A leucine in a proline-containing loop near the C-terminus marked the site on the target, a bacterial flavodoxin-like domain-containing protein. Beside the loop lay an alanine-rich stretch of helix, and a nanobody was modelled across both. Every structure and every effect on binding described here was computed, and none was measured.

Target sequence: MKALVIYDSLYGNTEQIAKAISGALGAEAKAVRVGEVKPDELAAYSLIIIGSPTQGGRATPAIKTFLANLPADALKDKRLAAFDTRNKSFLVKMFGWAATRIEAAIKAKGGNTTAQPQGFFVKGTKGPLVDGELERAATWAKAIAAGVPTNLMPGDYEVKKKE

Starting nanobody: QVQLQESGGGLVQPGGSLRLSCAASGSSISNNFVGWYRQAPGKQREPVAISFNASRTGYAEPVKGRFTISRDNAQNKVYLQMNSLKPEDTAVYYCWLFGLTALSRSWGQGTQVTVSS

The two are predicted to dock like this:
């Protein structure tokens, strides 16, 4: 499956998730920082997954600007999904999530997501990722590839590992 | 080539139970997604239950609490235990496998389940 994972990352956590996603999707998938995406690359991919850390309930400025500047037909006939990295803090929860904002921007550009926005947890502001989140990201990516309907996709849940 | 053979369908009264079985050949179910879809007359095929791995499953809302999916990796089989069956569960039930290496789908030929008085 030709898949492109477009991400921004401040502390490496979102990058780790993006690479786990692209790795799970096989040799025809790659993860690329949003600033390194070439405009003609999107046409080659049937699946585009866009991710950002959550900053004040929003995606990073680079992801927001990238989505705002997409041509009207760039997302036509593509499978689309959004993810973020997020802190479990209740204060961050009150401001919302980057993946929800990315989904809204995709829809505003005429795209349709094939999965609900997905969040991956970090232990603190700079990380590290909660144990098990890389495996959860890989499973989520493969469920998207399988065409599993949104209502059966692995959702957000507490990673049970405390070891 | 992956082949999936369903069995265990039939006619049952409302409130009854059935256990569907699917034997896989040509690929191991280990480390692959396996599950059950169904198609009622005049409707589109819809998912029922999916096993993503040994610890992660998903169920369609109408069957939660009534249906249980399980695996036997040693026998290369997947099962669907269907309890408290209702007339709206009447459908052809299809075994489904998604190969995680090739990212490819495989379907069984289906088994009929009819829930009627």
């Amino acid at each position: 499956m030709k898949a492109l994972v477009i991400y921004d990352s401040l502390y490496g956590n979102t990058e780790q998730i993006a690479k786990a996603i692209s790795g799970a999707l096989g040799a025809e998938a790659k993860a690329v920082r949003v600033g390194e995406v070439k405009p003609d690359e999107l046409a080659a991919y049937s699946l585009i997954i866009i991710g950002s850390p959550t900053q004040g309930g929003r995606a990073t400025p680079a992801i927001k600007t990238f989505l705002a500047n997409l041509p009207a037909d760039a997302l036509k006939d593509k499978r689309l999904a959004a993810f973020d990295t997020r802190n479990k803090s209740f204060l961050v929860k009150m401001f919302g999530w980057a993946a929800t904002r990315i989904e809204a921007a995709i829809k505003a550009k005429g795209g349709n997501t094939t999965a609900q926005p997905q969040g991956f947890f970090v232990k603190g502001t700079k990380g590290p990722l909660v144990d098990g989140e890389l495996e959860r990201a890989a499973t989520w990516a493969k469920a998207i590839a399988a065409g599993v309907p949104t209502n059966l996709m692995p959702g957000d849940y507490e990673v049970k590992k405390k070891e | 080539q992956v082949q999936l053979q369903e069995s265990g369908g039939g006619l049952v009264q409302p409130g009854g139970s059935l256990r569907l079985s699917c034997a896989a050949s040509g690929s191991s179910i280990s480390n692959n997604f396996v599950g059950w879809y169904r198609q009622a007359p005049g409707k589109q095929r819809e998912p029922v239950a999916i096993s993503f791995n040994a610890s992660r499953t998903g169920y369609a809302e109408p069957v939660k609490g009534r249906f249980t999916i399980s695996r036997d990796n040693a026998q290369n089989k997947v099962y669907l235990q269907m309890n408290s069956l209702k007339p709206e569960d009447t459908a052809v039930y299809y075994c489904w496998l998604f190969g995680l290496t090739a990212l490819s789908r495989s379907w069984g030929q289906g088994t009929q389940v009819t829930v009627s008085s």

Residues were numbered sequentially along each chain, without an antibody numbering scheme. Each candidate made one replacement in the template, meaning the best design up to that point.

The first candidate changed Phe52 to Trp in the binder's CDR2, where the phenyl ring rested against target Val148 and Pro154. Predicted binding was much weaker. No reliable pose emerged, possibly because the larger indole did not fit against the loop.

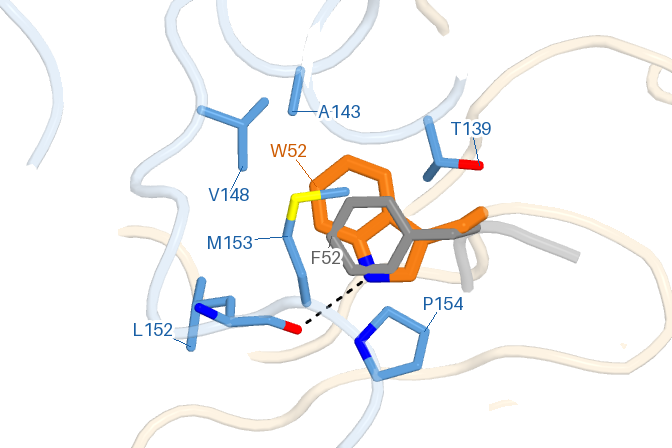
Phe52 to Trp is shown near target Val148 and Pro154, with the old side chain gray, the new one orange and target residues blue. Dashes in these pictures mark polar contacts in a single prediction; the text follows the consensus of the predictions, so the two can differ.

Ser55 to Thr altered a CDR2 residue that had no lasting contact with the target. Predicted binding was essentially unchanged, and the template was kept. Threonine also stayed clear of the target, and a new contact between binder Phe52 and target Met153 brought no evident benefit.

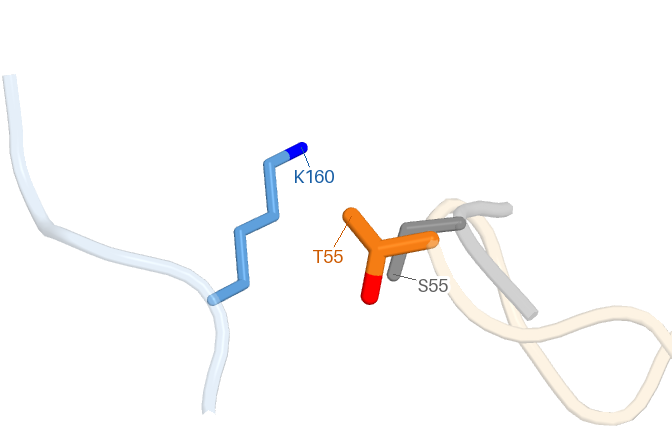
Ser55 to Thr is shown with target Lys160.

In CDR1, Phe33 to Gln replaced a ring that lay on Lys142, Ala143 and Ala146 of the target helix. The calculation strongly disfavored it and could not place the binder with confidence. A flexible, polar amide was probably a poor cover for this largely nonpolar patch.

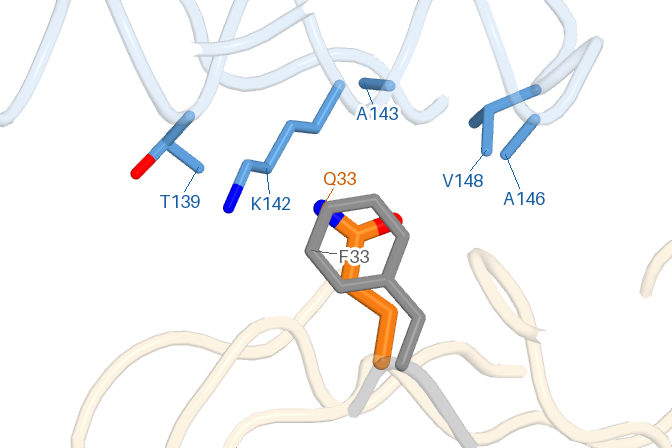
Phe33 to Gln is overlaid on the template's pose, beside target Lys142, Ala143 and Ala146.

Arg56 to Tyr exchanged a CDR2 residue that formed a salt bridge with target Glu135 and leaned on Arg136. The calculation was about neutral, so arginine stayed. Tyrosine found no steady partner, while binder Phe52 picked up target Met153. The salt bridge apparently contributed little.

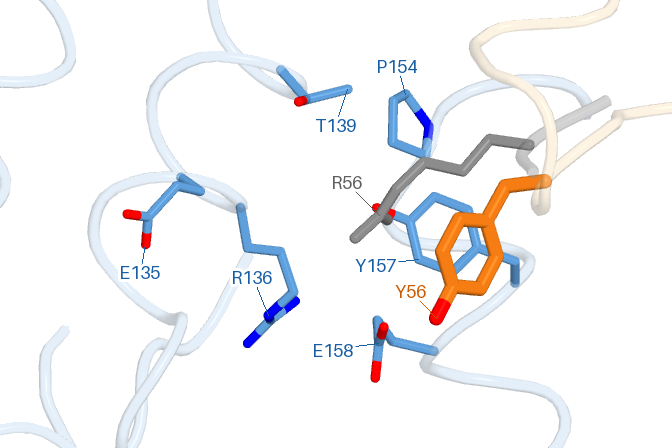
Arg56 to Tyr appears with target Glu135, Arg136, Pro154 and Tyr157.

Phe52 to Ile put a branched aliphatic group in place of the ring that touched target Val148 and Pro154. This was predicted to weaken binding. Isoleucine kept Pro154 but lost Val148, suggesting that it was too short to span them.

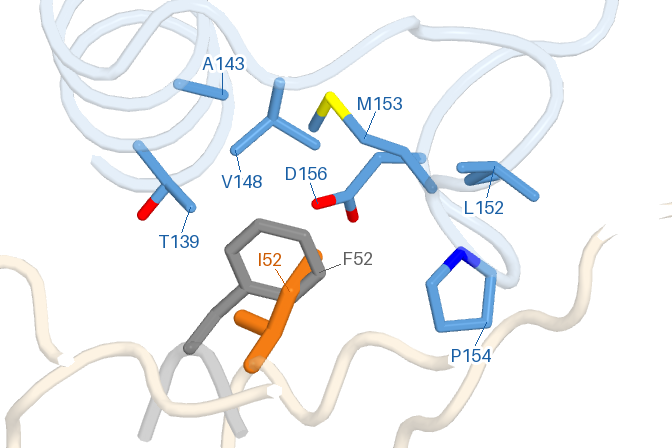
Phe52 to Ile is drawn with target Val148, Leu152 and Pro154.

Gly58 to Asn added a side chain at a CDR2 position that only grazed target Leu152. Predicted binding was stronger, and this candidate became the template. Asparagine lay against Leu152 and hydrogen-bonded to the backbone of target Leu152 and Met153, although binder Phe33 lost touch with target Ala146. Loops often leave backbone groups exposed, and pairing them with a short amide likely explained the gain.

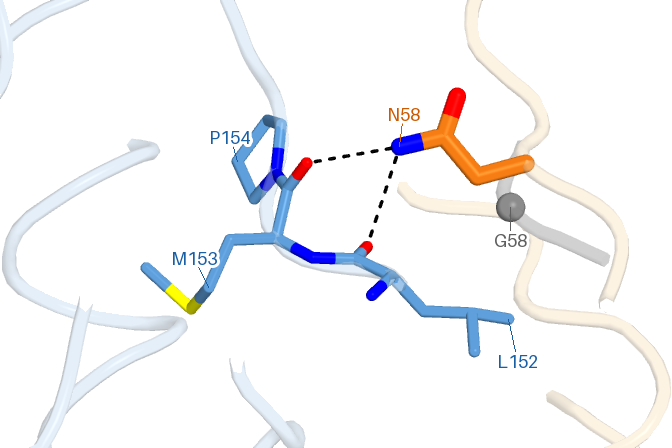
Gly58 to Asn is shown beside target Leu152, Met153 and Pro154.

Asn58 to His then substituted an imidazole for the amide bonded to the backbone of target Leu152 and Met153. The replacement was heavily disfavored by the calculation, which gave no dependable pose. Histidine can form hydrogen bonds too, but its ring may have presented them at an unsuitable distance or angle.

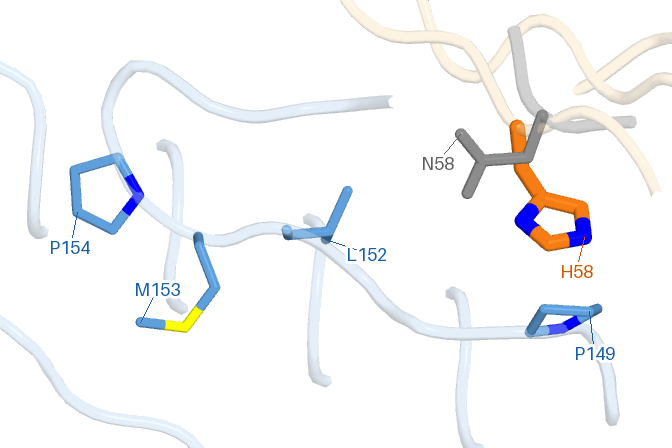
Asn58 to His is shown with target Pro149, Leu152 and Met153.

Asn58 to Met traded the same backbone-bonding amide for a flexible, nonpolar chain. Predicted binding weakened. Methionine still touched target Leu152 but made no hydrogen bonds to the loop, and the bond from the backbone of binder Leu100 to target Lys142 also disappeared. Nonpolar contact alone seemed unable to match asparagine.

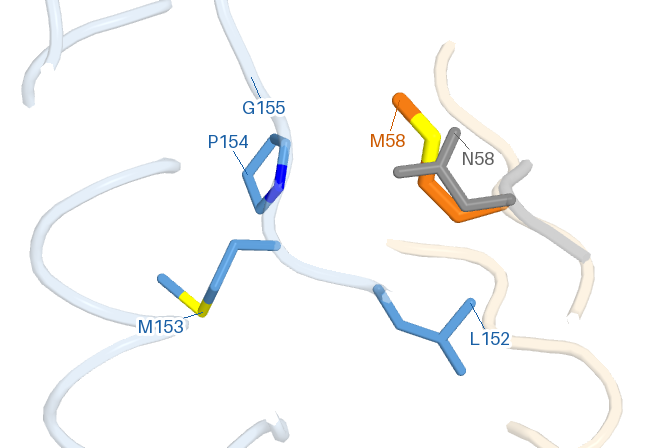
Asn58 to Met appears alongside target Leu152, Met153 and Pro154.

Arg56 to Tyr came up again, now in the template carrying Asn58, where the arginine lay against target Tyr157 and near the like charge of target Lys161. The calculation favored the replacement, and it was carried forward. Tyrosine rested on target Pro154 and Tyr157 and hydrogen-bonded to the backbone of Gly155, while the potential charge repulsion was gone. Since the same replacement had been neutral with Gly58, Asn58 probably settled CDR2 where the ring could reach the loop.

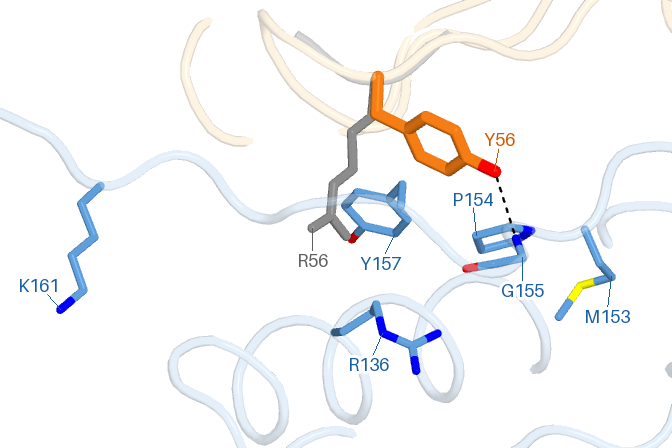
Arg56 to Tyr is drawn with target Pro154, Gly155, Tyr157 and Lys161.

In CDR3, Phe98 to Glu replaced a ring covering target Ala145 and Ala146. It was predicted to weaken binding greatly, and no trustworthy pose was found. Alanine methyl groups offer a carboxylate no compensation for shedding water, which plausibly compounded the loss of the ring.

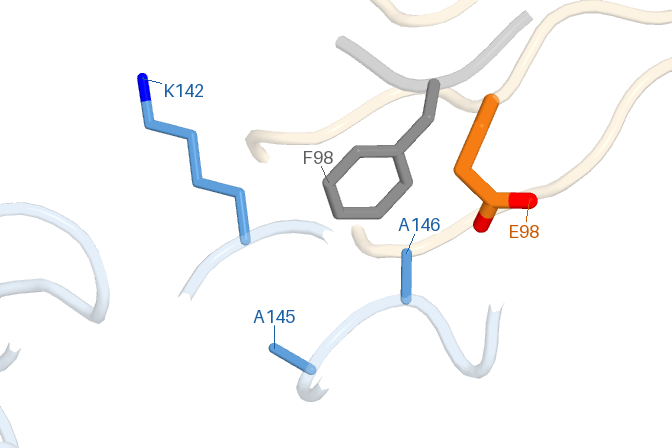
Phe98 to Glu is shown near target Lys142, Ala145 and Ala146.

Leu103 to Met changed the CDR3 residue that sat against target Leu25. The calculation disfavored this candidate. Methionine still reached Leu25, but the backbone of binder Leu100 lost its hydrogen bond to target Lys142. Leucine's branched shape may have helped hold CDR3 in position.

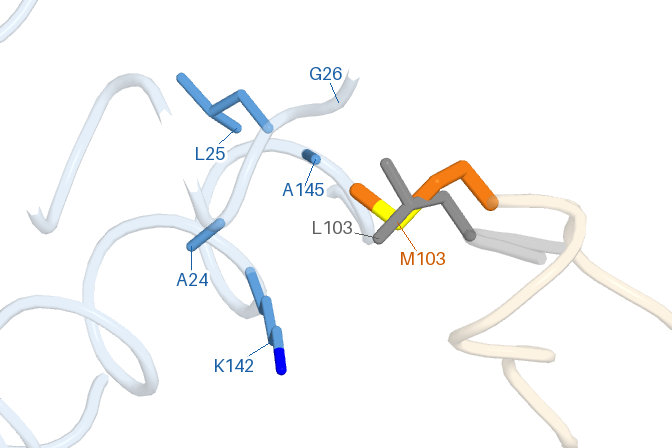
Leu103 to Met appears with target Ala24, Leu25 and Lys142.

Asn58 to Trp placed an indole where the amide had engaged target Leu152 and Met153. Predicted binding was weaker. Tryptophan lay on target Pro149 and Asn151 instead, and the binder shifted. Its Pro47 and Ile50 left target Leu152, its Phe52 gave up target Pro154 for Ala143 and Leu152, and its Asn53 hydrogen-bonded to target Thr139. The new contacts apparently did not repay the loss of the original grip on the loop.

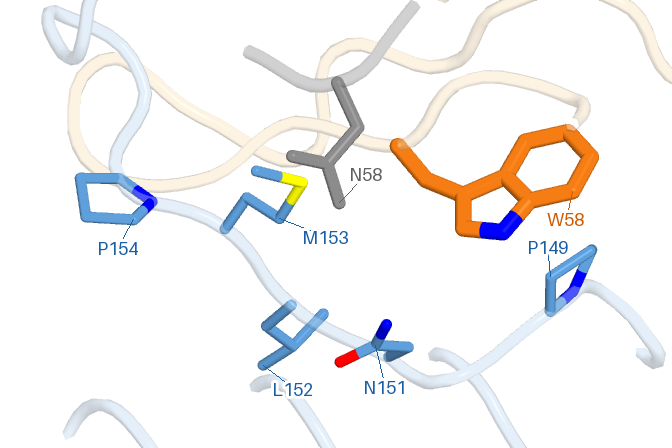
Asn58 to Trp is drawn with target Pro149, Asn151 and Leu152.

Tyr56 to Ser kept a hydroxyl on a much shorter side chain, at the position contacting target Pro154, Gly155 and Tyr157. The replacement was predicted to weaken binding. Serine merely brushed target Glu158, presumably lacking both the reach and the flat surface of tyrosine.

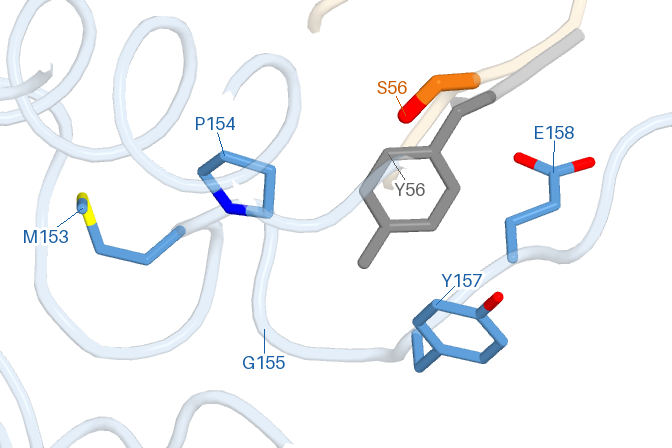
Tyr56 to Ser is shown with target Pro154, Tyr157 and Glu158.

Leu103 to Asp introduced a charge at the binder's contact with target Leu25. Predicted binding was far weaker. Aspartate made no stable contact, and the binder moved: its Phe52 lost target Val148, its Trp96 lost Ala146, and its Phe98 slid from Ala145 to Val148 and Pro149, while its Tyr56 met target Thr139. The leucine pairing had likely anchored this edge of the interface.

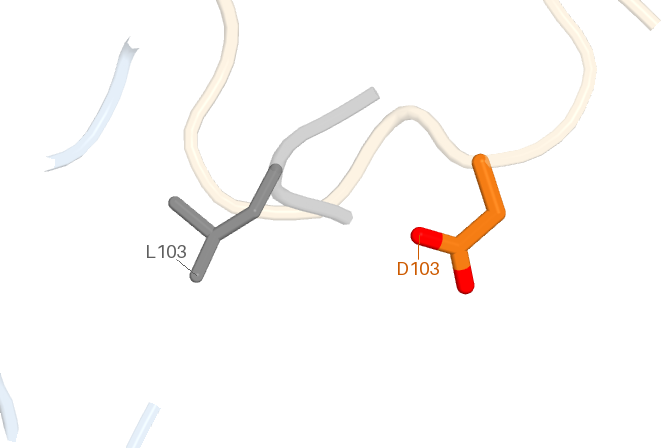
Leu103 to Asp is shown with the template laid onto the candidate's pose.

Tyr56 to Ile put an aliphatic side chain where the phenol had touched target Pro154 and Tyr157 and bonded to Gly155. The calculation disfavored it by a wide margin. Isoleucine only skimmed Pro154, suggesting that hydrophobicity alone was insufficient here. The contacts did not explain why it fared worse than serine.

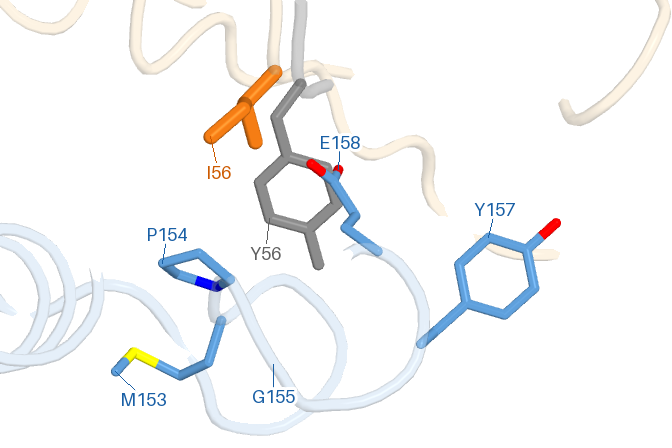
Tyr56 to Ile appears beside target Pro154, Gly155 and Tyr157.

The best design combined Gly58 to Asn with Arg56 to Tyr. Its predicted binding was much stronger than that of the starting nanobody, and its interface was modelled with confidence.

Final nanobody: QVQLQESGGGLVQPGGSLRLSCAASGSSISNNFVGWYRQAPGKQREPVAISFNASYTNYAEPVKGRFTISRDNAQNKVYLQMNSLKPEDTAVYYCWLFGLTALSRSWGQGTQVTVSS

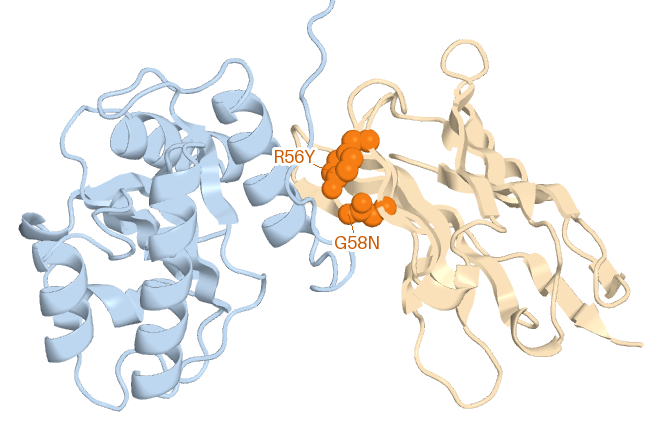
The whole final complex is shown with the target pale blue, the binder pale orange, and binder Tyr56 and Asn58 as orange spheres.

Overall, the predictions favored a binder that covered the target's nonpolar surfaces and hydrogen-bonded to its loop backbone. On the helices, that meant binder Phe33 over target Thr139, Lys142 and Ala143, binder Phe98 over target Ala145 and Ala146, and binder Leu103 against target Leu25. Along the loop, the preferred binder side chains were a phenyl ring at 52 spanning target Val148 and Pro154, a short amide at 58 for the backbone of Leu152 and Met153, and, with that amide present, tyrosine at 56 for Pro154, Gly155 and Tyr157. Binder Pro47, Ile50, Trp96 and Leu100 also made contact but were never varied.

The calculation disfavored polar or charged replacements at binder positions 33, 98 and 103, and even methionine at 103. It also went against a larger ring or a shorter aliphatic group at 52, bulkier residues than asparagine at 58, and serine or isoleucine in place of Tyr56.